The starting design is a 68-residue minibinder that lays two helices across a mostly loop-built surface of a Thermococcus YbhB/YbcL family Raf kinase inhibitor-like protein.

Target: MDLEIGSVFHNGEYIPVEFTCDGENVNPPIFIGHIDPEVKSLVIIMDDPDAPGGTFTHWIAWNIPPLGEIPKGVPKQPEVDAPVHVIQGRNDFGMVGYGGPCPPRGHGIHHYHFKVYGLDTTLNLRPGSGRRELEEAMKGHVVQWGELVGLYRRD

Starting binder: REFDLEDFAKDLQDLVKWFQNILEYFRENFDDGDDIEEFEQALGIYLEYFEDLMERFLRYLRELRESR

Here is the predicted structure of the unmutated complex.
């Protein structure tokens, strides 16, 4: 792990309600440090391993320019040209783009992992594809990665 | 921390939207065996959330009945 991943909350802190199903439900800004020159594109995979039924995928996106920031509030569509050029896939809510933390009430604290991968290529993967297809396309291309963990709970 | 009927109503509405999204994806992508497996996995996860919500509601109703 050699990418440094940050946001408007620190690793191990609660994710602000704005970025959850209890608020505006938009992605937080993601800051990416220490990107090597060989990285041609970034991938982000956000998931919750604490979800009932198994790891829950909240956000997948690829072909992100290696520019150090993914802005807040990326439009929830398969291909985005602004504010950043990005391709997005299907999450476990069945939607394209970011779906924020929404753990069952009373389950306590869930850990949300924002995993960012630096790839040595761009991917030729159909917009709106699922996580399995993304992970298959990434094989052999990951040269850096890092993560940020945020917390959330609902009562 | 207590059960709240307004929260339940919101959560149920969210679950209905969630199921509709899963079903719409399946209808658009039905012909692939890998897509069927992905749909079954998504439905399995969904059912865990649905069962949890219903169990909390049933517990609330039982407690309400027992306190009368």
């Amino acid at each position: 792990m050699d990418l440094e991943i940050g946001s408007v909350f620190h690793n191990g802190e609660y994710i602000p309600v704005e970025f959850t199903c209890d608020g505006e439900n938009v992605n937080p800004p993601i800051f990416i440090g220490h990107i090597d020159p060989e990285v041609k594109s970034l991938v982000i995979i956000m998931d919750d391993p604490d979800a009932p039924g198994g790891t829950f995928t909240h956000w997948i996106a690829w072909n992100i320019p290696p520019l150090g920031e993914i802005p807040k509030g990326v439009p929830k569509q398969p291909e985005v040209d602004a504010p950043v050029h990005v391709i997005q896939g299907r999450n476990d809510f069945g939607m394209v783009g970011y779906g924020g933390p929404c753990p069952p009430r009373g389950h306590g604290i869930h850990h949300y992992h924002f995993k960012v991968y630096g790839l040595d290529t761009t991917l030729n993967l159909r917009p709106g594809s699922g996580r399995r297809e993304l992970e298959e396309a990434m094989k052999g291309h990951v040269v850096q990665w890092g993560e940020l963990v945020g917390l959330y709970r609902r009562d | 921390r207590e059960f709240d009927l307004e929260d339940f109503a919101k959560d149920l509405q969210d679950l209905v939207k969630w199921f509709q999204n899963i079903l719409e994806y399946f209808r658009e992508n039905f012909d692939d065996g890998d897509d069927i497996e992905e749909f079954e996995q998504a439905l399995g996860i969904y059912l865990e959330y649905f069962e949890d919500l219903m169990e909390r509601f049933l517990r609330y109703l039982r407690e309400l009945r027992e306190s009368r």

The first helix brings D7 and D11 to target R105, and W18 to target F56 and F93. The second sets Y49 among target A51, P52, F56 and P104, and E38 beside target R90 and R132. All structures and outcomes here are computed, not measured. Each variant makes swaps in the parent, the best design so far, and is compared with it.

## Variant 1: R1A+N21L

Binder R1 lies near the like-charged target R153, and N21 rests on target G94. What happens when both become nonpolar?

Prediction: The modelled interaction gets weaker. No reliable pose emerges, so contacts cannot tell us which swap is responsible.

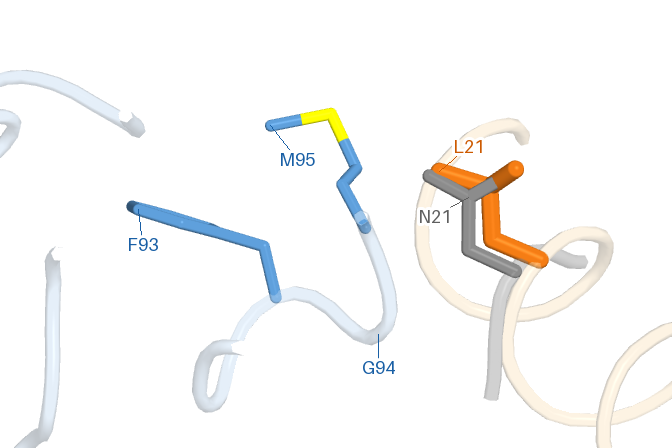
N21L beside target F93, G94 and M95, with the old side chain gray, the new one orange and target residues blue. These views use one predicted model apiece and draw its polar contacts as dashes; only those that persist from model to model count as bonds in the text.

## Variant 2: D11Y+W18F

Binder D11 forms salt bridges with target R105 and R154, while W18 touches target F56 and F93 and hydrogen-bonds to the D92 backbone. How do tyrosine and phenylalanine compare?

Prediction: This is a far poorer predicted binder, with no dependable placement. Losing the negative charge, the large indole ring or both may explain it.

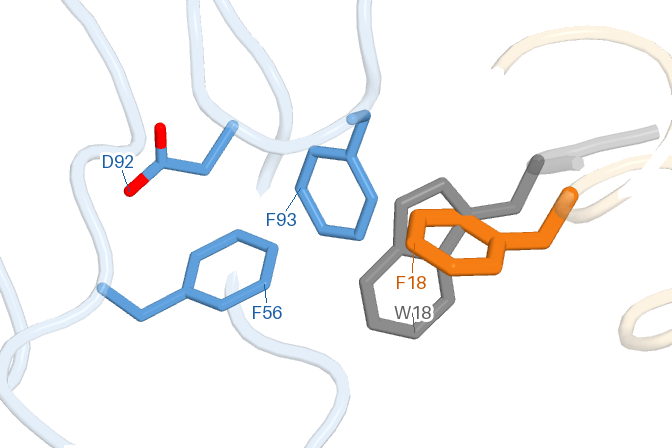
W18F, overlaid on the parent's pose, with target F56, D92 and F93.

## Variant 3: E48Q

On the second helix, E48 lies against target P52 and G53. Does its charge matter?

Prediction: Modelled binding is about the same, and the parent stays. Q48 keeps those contacts, suggesting that they depend more on shape than charge, although binder D52 loses its hydrogen bond to target H107.

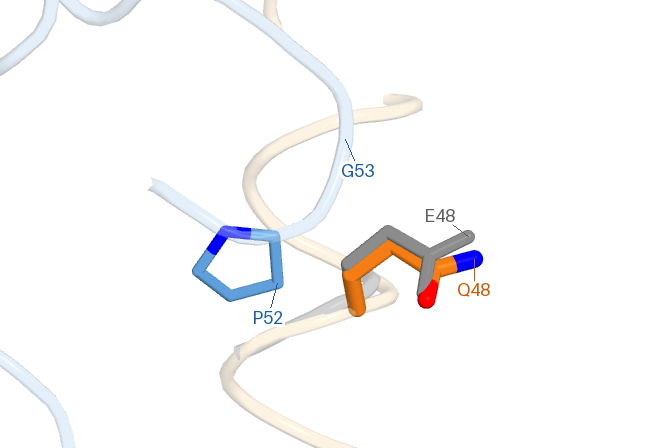
E48Q with target P52 and G53.

## Variant 4: R1Y+E48L+Y49F+R56E

Binder R1 is near target R153, E48 and Y49 meet the patch around target P52, and R56 leans on target R105. What follows from changing all four?

Prediction: The variant is predicted to bind far worse. Its position is uncertain, and the altered charges cannot be separated from the missing Y49 hydroxyl.

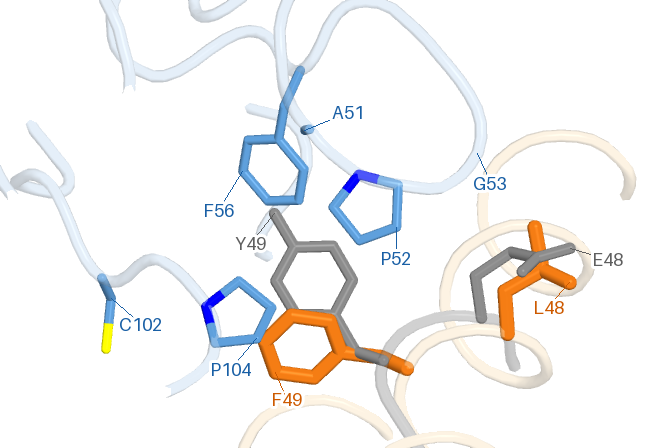
Y49F and E48L, overlaid on the parent's pose, with target A51, P52, G53, F56, C102 and P104.

## Variant 5: D34Y+Y49W

D34, in the binder's connecting loop, has no steady partner, while Y49 touches target A51, P52, F56 and P104. What do larger side chains do here?

Prediction: The modelled interaction gets stronger, and this becomes the parent. W49 keeps the old contacts, adds target C102 and P103, and hydrogen-bonds to the P52 backbone. Y34 only grazes target R90, and binder N21 gains a hydrogen bond to the target F93 backbone. A broad indole plausibly suits this proline-rich patch, though neither swap is tested alone.

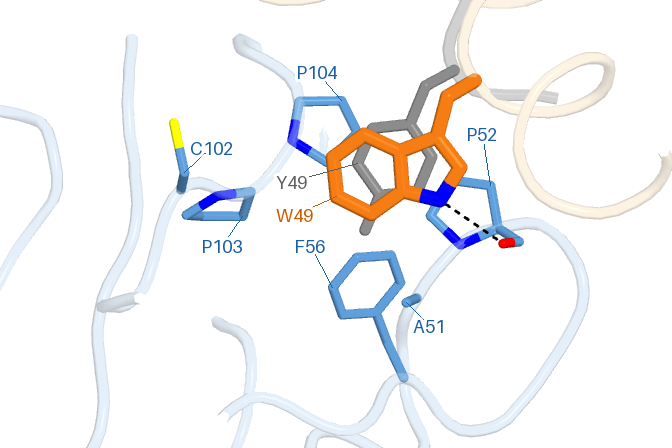
Y49W with target A51, P52, F56, C102, P103 and P104.

## Variant 6: I45N

I45, on the second helix, sits against target F56. How does a polar amide fare there?

Prediction: It makes a poorer predicted binder. N45 still meets target F56, but in this setting it probably pays for shedding water without gaining a hydrogen bond.

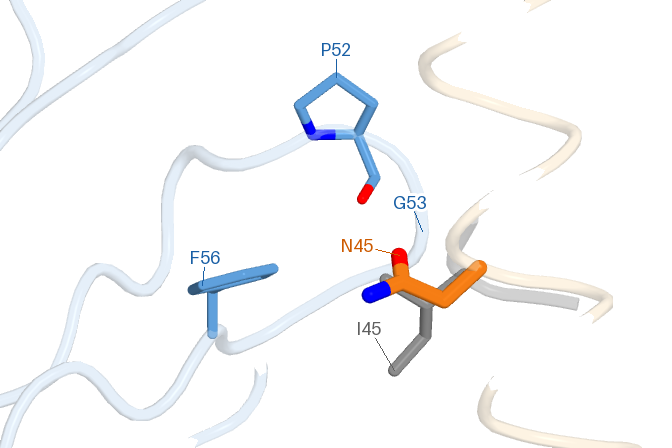
I45N with target P52, G53 and F56.

## Variant 7: Y25H+D35N

Binder Y25 rests on target R90, and loop residue D35 brushes target R132. What comes of a smaller ring and a neutral amide?

Prediction: The pair is predicted to bind worse. H25 touches and hydrogen-bonds to target R90, while N35 has no lasting contact. The bond may not repay the loss of ring surface or negative charge near these arginines.

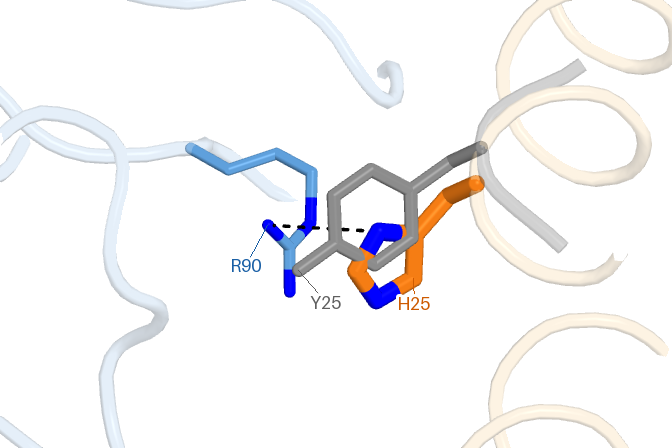
Y25H with target R90.

## Variant 8: K10H+N21Y

Binder K10 is close to the positive target R105 and R154. N21 touches target G94 and bonds to the F93 backbone. Where does swapping both leave us?

Prediction: The modelled interaction is much weaker, with no trustworthy pose. Histidine should ease charge repulsion, so a bulky tyrosine against the target backbone is the likelier, though unproven, cause.

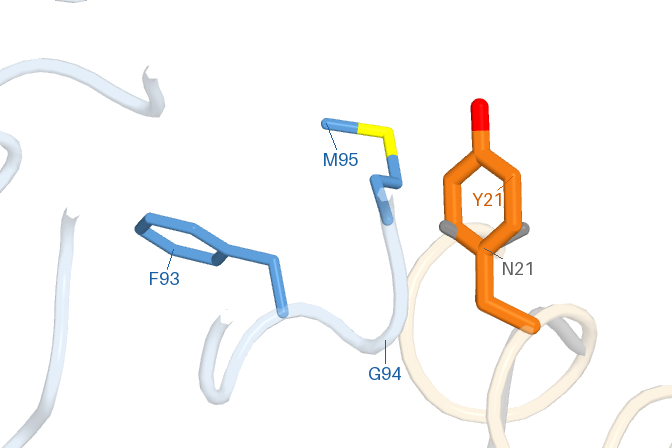
N21Y, overlaid on the parent's pose, with target F93, G94 and M95.

## Variant 9: Y25Q+D35R+E38K+R56Q

Binder Y25 meets target R90, D35 skims target R132, E38 now lies near target E133, and R56 bonds to the target R105 backbone. How does the target respond to redistributed charge?

Prediction: This variant is predicted to bind far worse and has no settled placement. New positive charges near target R90 and R132 may be repelled, though the glutamines could also contribute.

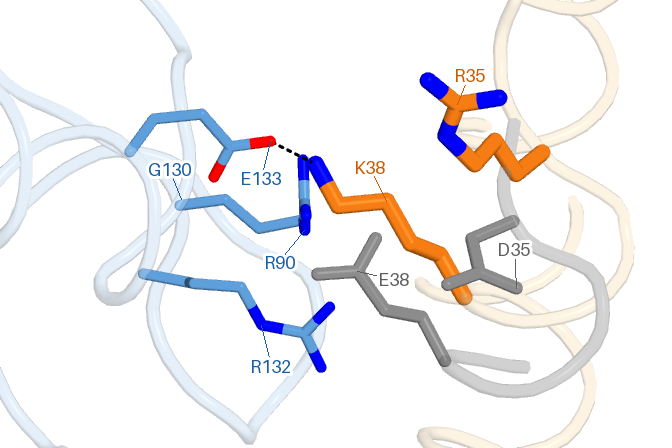
E38K and D35R with target R90, G130, R132 and E133.

## Variant 10: D35N+E48Y

Binder D35 lightly touches target R132, and E48 covers target P52 and G53. What if these acids become an amide and an aromatic?

Prediction: The modelled interaction weakens. Both new residues keep the old contacts, but binder W49 loses target A51. Tyrosine may nudge its neighbour, or the reduced negative charge may matter.

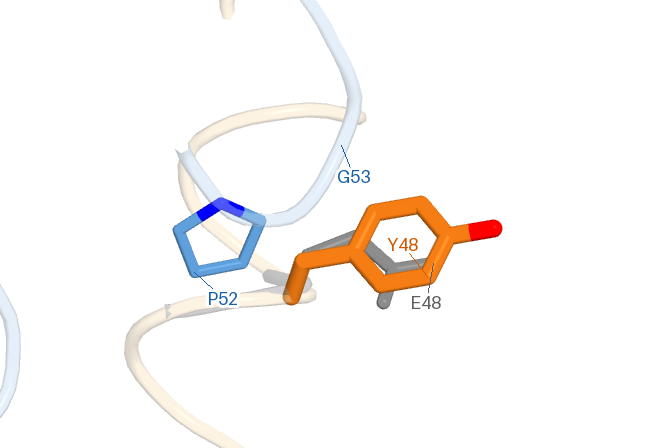
E48Y with target P52 and G53.

## Variant 11: D7E+E48M+W49M+D52E

Binder D7 pairs with target R105, E48 and W49 cover the patch around target P52, and D52 bonds to target H107. What do longer acids and flexible methionines bring?

Prediction: They give a much poorer predicted binder whose pose is unresolved. Losing the flat indole is a plausible cause, and longer acids may also misalign polar contacts.

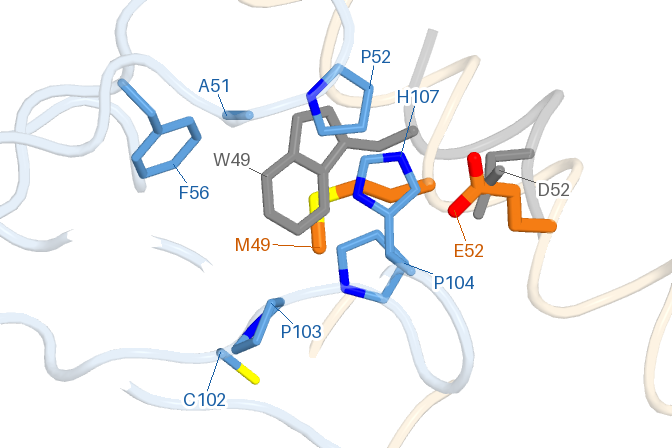
W49M and D52E with target A51, P52, F56, C102, P103, P104 and H107.

## Variant 12: R1Y+R56Y

In this parent, R1 sits near target R105 and bonds to the target D155 backbone, while R56 bonds to the target R105 backbone. How do tyrosines compare?

Prediction: Modelled binding is far weaker. Y1 has no steady contact, Y56 touches target R105 without the hydrogen bond, and binder D52 no longer packs against target H107. Arginine's reach toward backbone carbonyls may matter at either position.

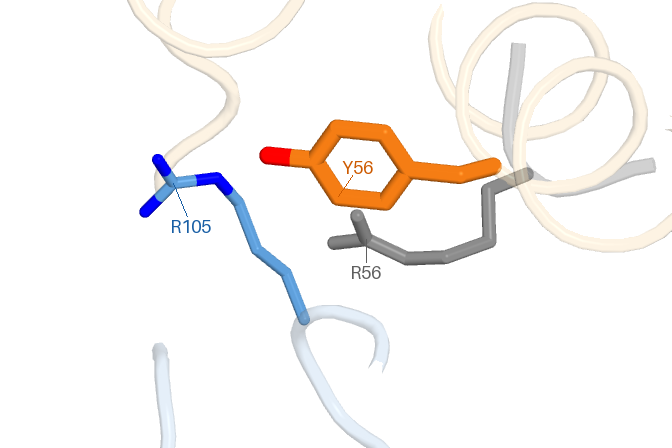
R56Y with target R105.

## Variant 13: D7W+W18I+Y25E+E38W

Binder D7 pairs with target R105, W18 meets target F56 and F93, Y25 touches target R90, and E38 neighbours target E133. What does rearranging acids and aromatics do?

Prediction: The variant is predicted to bind much worse, with no clear pose. Giving up a salt bridge and aromatic packing together probably contributes.

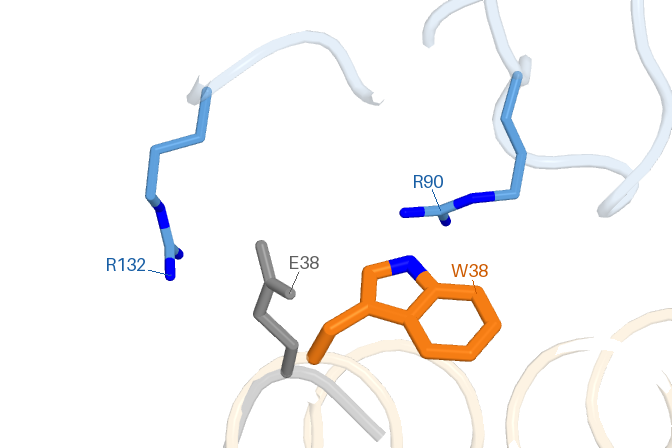
E38W, overlaid on the parent's pose, with target R90 and R132.

## Variant 14: E38D

E38, early in the second helix, lies near the like-charged target E133. How much difference does one methylene make?

Prediction: This is a far better predicted binder, and it becomes the parent. D38 lies against target R90 and forms a salt bridge with it, so the shorter acid appears to trade repulsion for attraction. The gain comes even though binder W18 loses its bond to target D92 and binder R56 its packing against target R105.

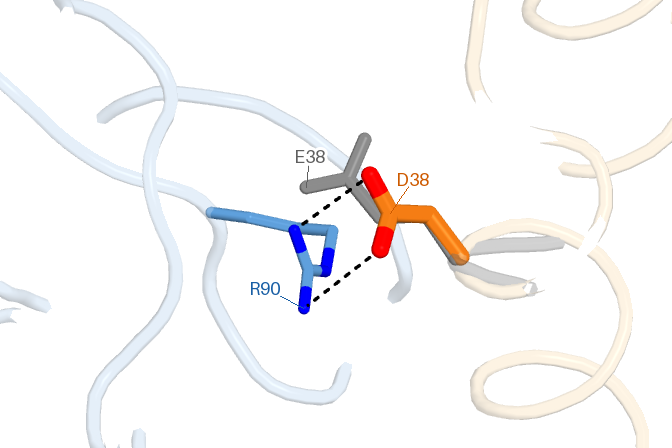
E38D with target R90, the old binder overlaid on the new pose.

## Variant 15: D14F+E28D

On the first helix, D14 forms salt bridges with target R105 and R154, while E28 has no steady partner. What happens with a ring at 14 and a shorter acid at 28?

Prediction: The modelled interaction gets far weaker. F14 reaches target F93 and C102, D28 stays unengaged, and binder W18, W49 and R56 gain contacts. These additions apparently cannot replace the salt bridges.

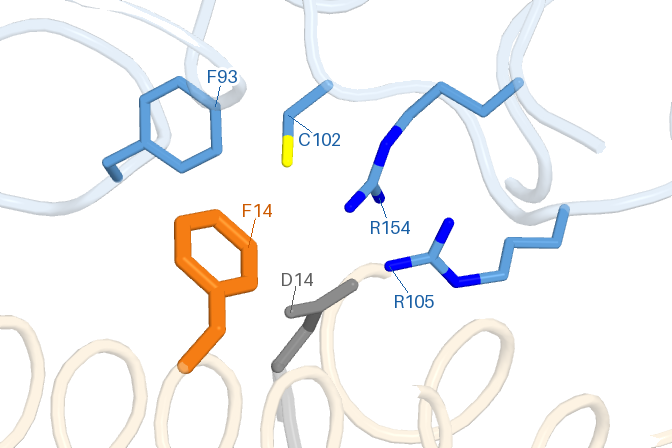
D14F with target F93, C102, R105 and R154.

## Variant 16: Y25W+D52S

Binder Y25 now just grazes target G94 and V96, while D52 touches target P52 and bonds to target H107. What if the first grows and the second shrinks?

Prediction: The result is a much poorer predicted binder. W25 meets target R90, but S52 only brushes target P104. Losing the bond to target H107 may outweigh gains elsewhere, including a salt bridge from binder R1 to target D155, although W25 could share the blame.

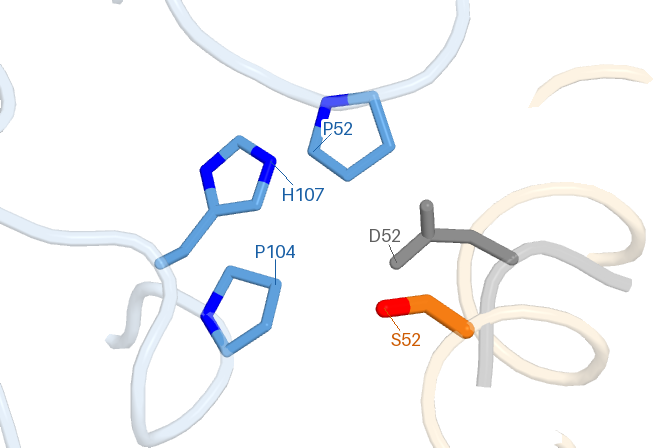
D52S with target P52, P104 and H107.

## Variant 17: D14Q+W49Y

Binder D14 pairs with target R105 and R154, and W49 touches target A51, P52, F56 and P104. How does a neutral amide fare alongside the original tyrosine?

Prediction: The variant is predicted to bind far worse. Q14 merely skims target C21, C102 and R154, Y49 lacks the target A51 contact, and binder D38 ends up near target E133. Both variants that remove the acid at 14 suffer, suggesting that its charge matters, though neither isolates it.

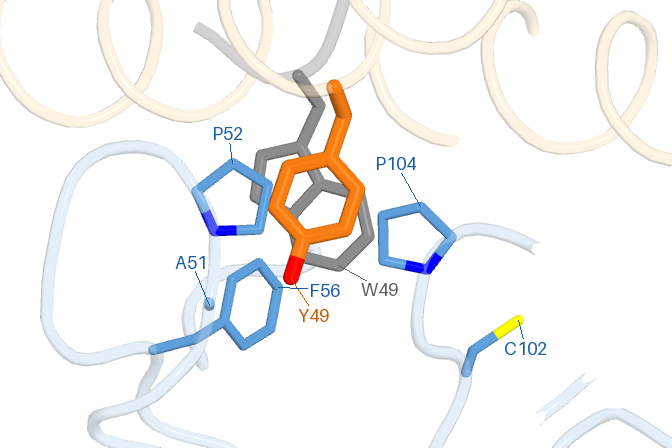
W49Y with target A51, P52, F56, C102 and P104.

## Variant 18: F3Y+R56M

F3, near the binder's N-terminus, brushes target R105. Binder R56 bonds to that residue's backbone and rests on target H107. What do tyrosine and methionine change?

Prediction: The modelled interaction becomes much weaker, and no pose is reliable. Methionine's side chain cannot donate arginine's hydrogen bond, which may account for the loss.

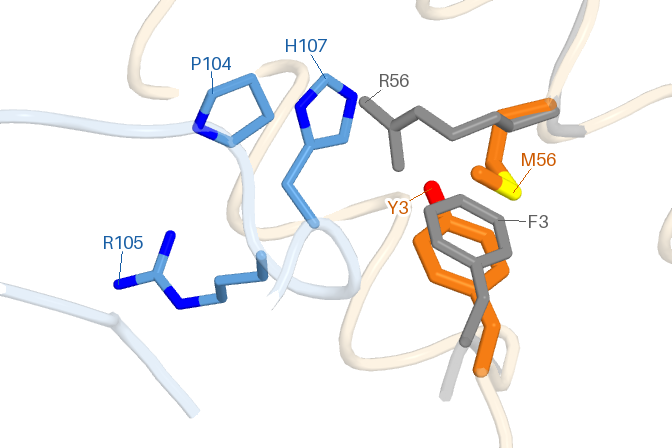
R56M and F3Y, overlaid on the parent's pose, with target P104, R105 and H107.

## Variant 19: F3Y+I22L+L23V+I45N

Binder F3 and I22 lightly touch target R105 and F93 respectively, L23 has no steady contact, and I45 meets target F56 and D92. What do three conservative swaps and an amide do together?

Prediction: The variant is predicted to bind better and is kept. Y3 settles against target R105 and L22 against target G94, while V23 stays unengaged. N45 hydrogen-bonds to the target D92 backbone, and binder Y25 and Y34 gain bonds to the backbones of target V96 and G94. I45N alone weakened predicted binding in an earlier parent, so its effect may depend on finding a polar partner, or the other swaps may offset its cost.

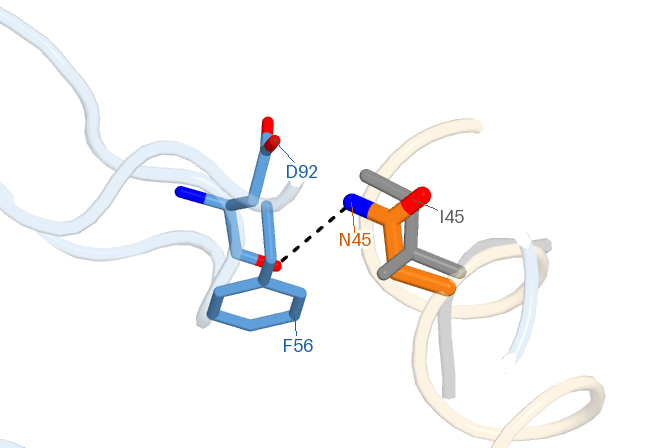
I45N with target F56 and D92.

## What the target wants

The best design is variant 19, which carries F3Y+I22L+L23V+D34Y+E38D+I45N+Y49W. It is a far better predicted binder than the start, with a confidently modelled interface.

Final binder: REYDLEDFAKDLQDLVKWFQNLVEYFRENFDDGYDIEDFEQALGNYLEWFEDLMERFLRYLRELRESR

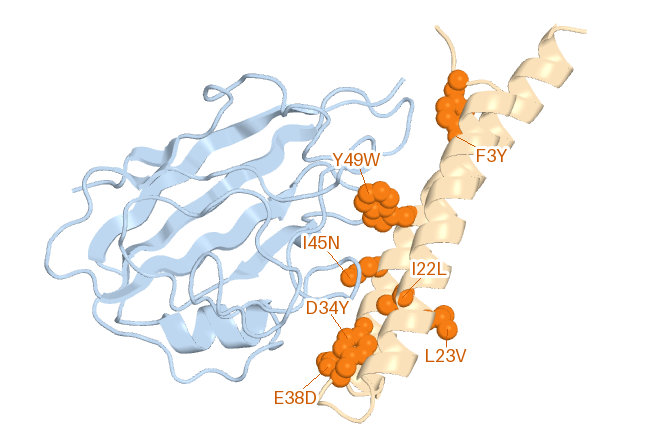
The final complex, with the target pale blue, the binder pale orange and side chains that differ from the start as orange spheres.

The predictions favor short acids facing the target's arginines: binder D11 and D14 at target R105, D14 also at target R154, and D38 at target R90. D38 has the clearest support, since its swap is tested alone. They also favor broad aromatics, with binder W18 on target F56 and F93 and W49 among the target's prolines. Around these, they favor hydrogen-bonding side chains: binder D52 to target H107, and Y25, Y34, R56 and, in the right surroundings, N45 to the target's backbone.

Judging mostly from combined swaps, the predictions argue against removing the acids at binder positions 11, 14 and 52, shrinking either tryptophan, replacing R56, putting a bulky hydrophobic residue at 21, or facing target R90 and R132 with positive charge. Extra packing appears to help only while the key charge pairs and hydrogen bonds stay in place.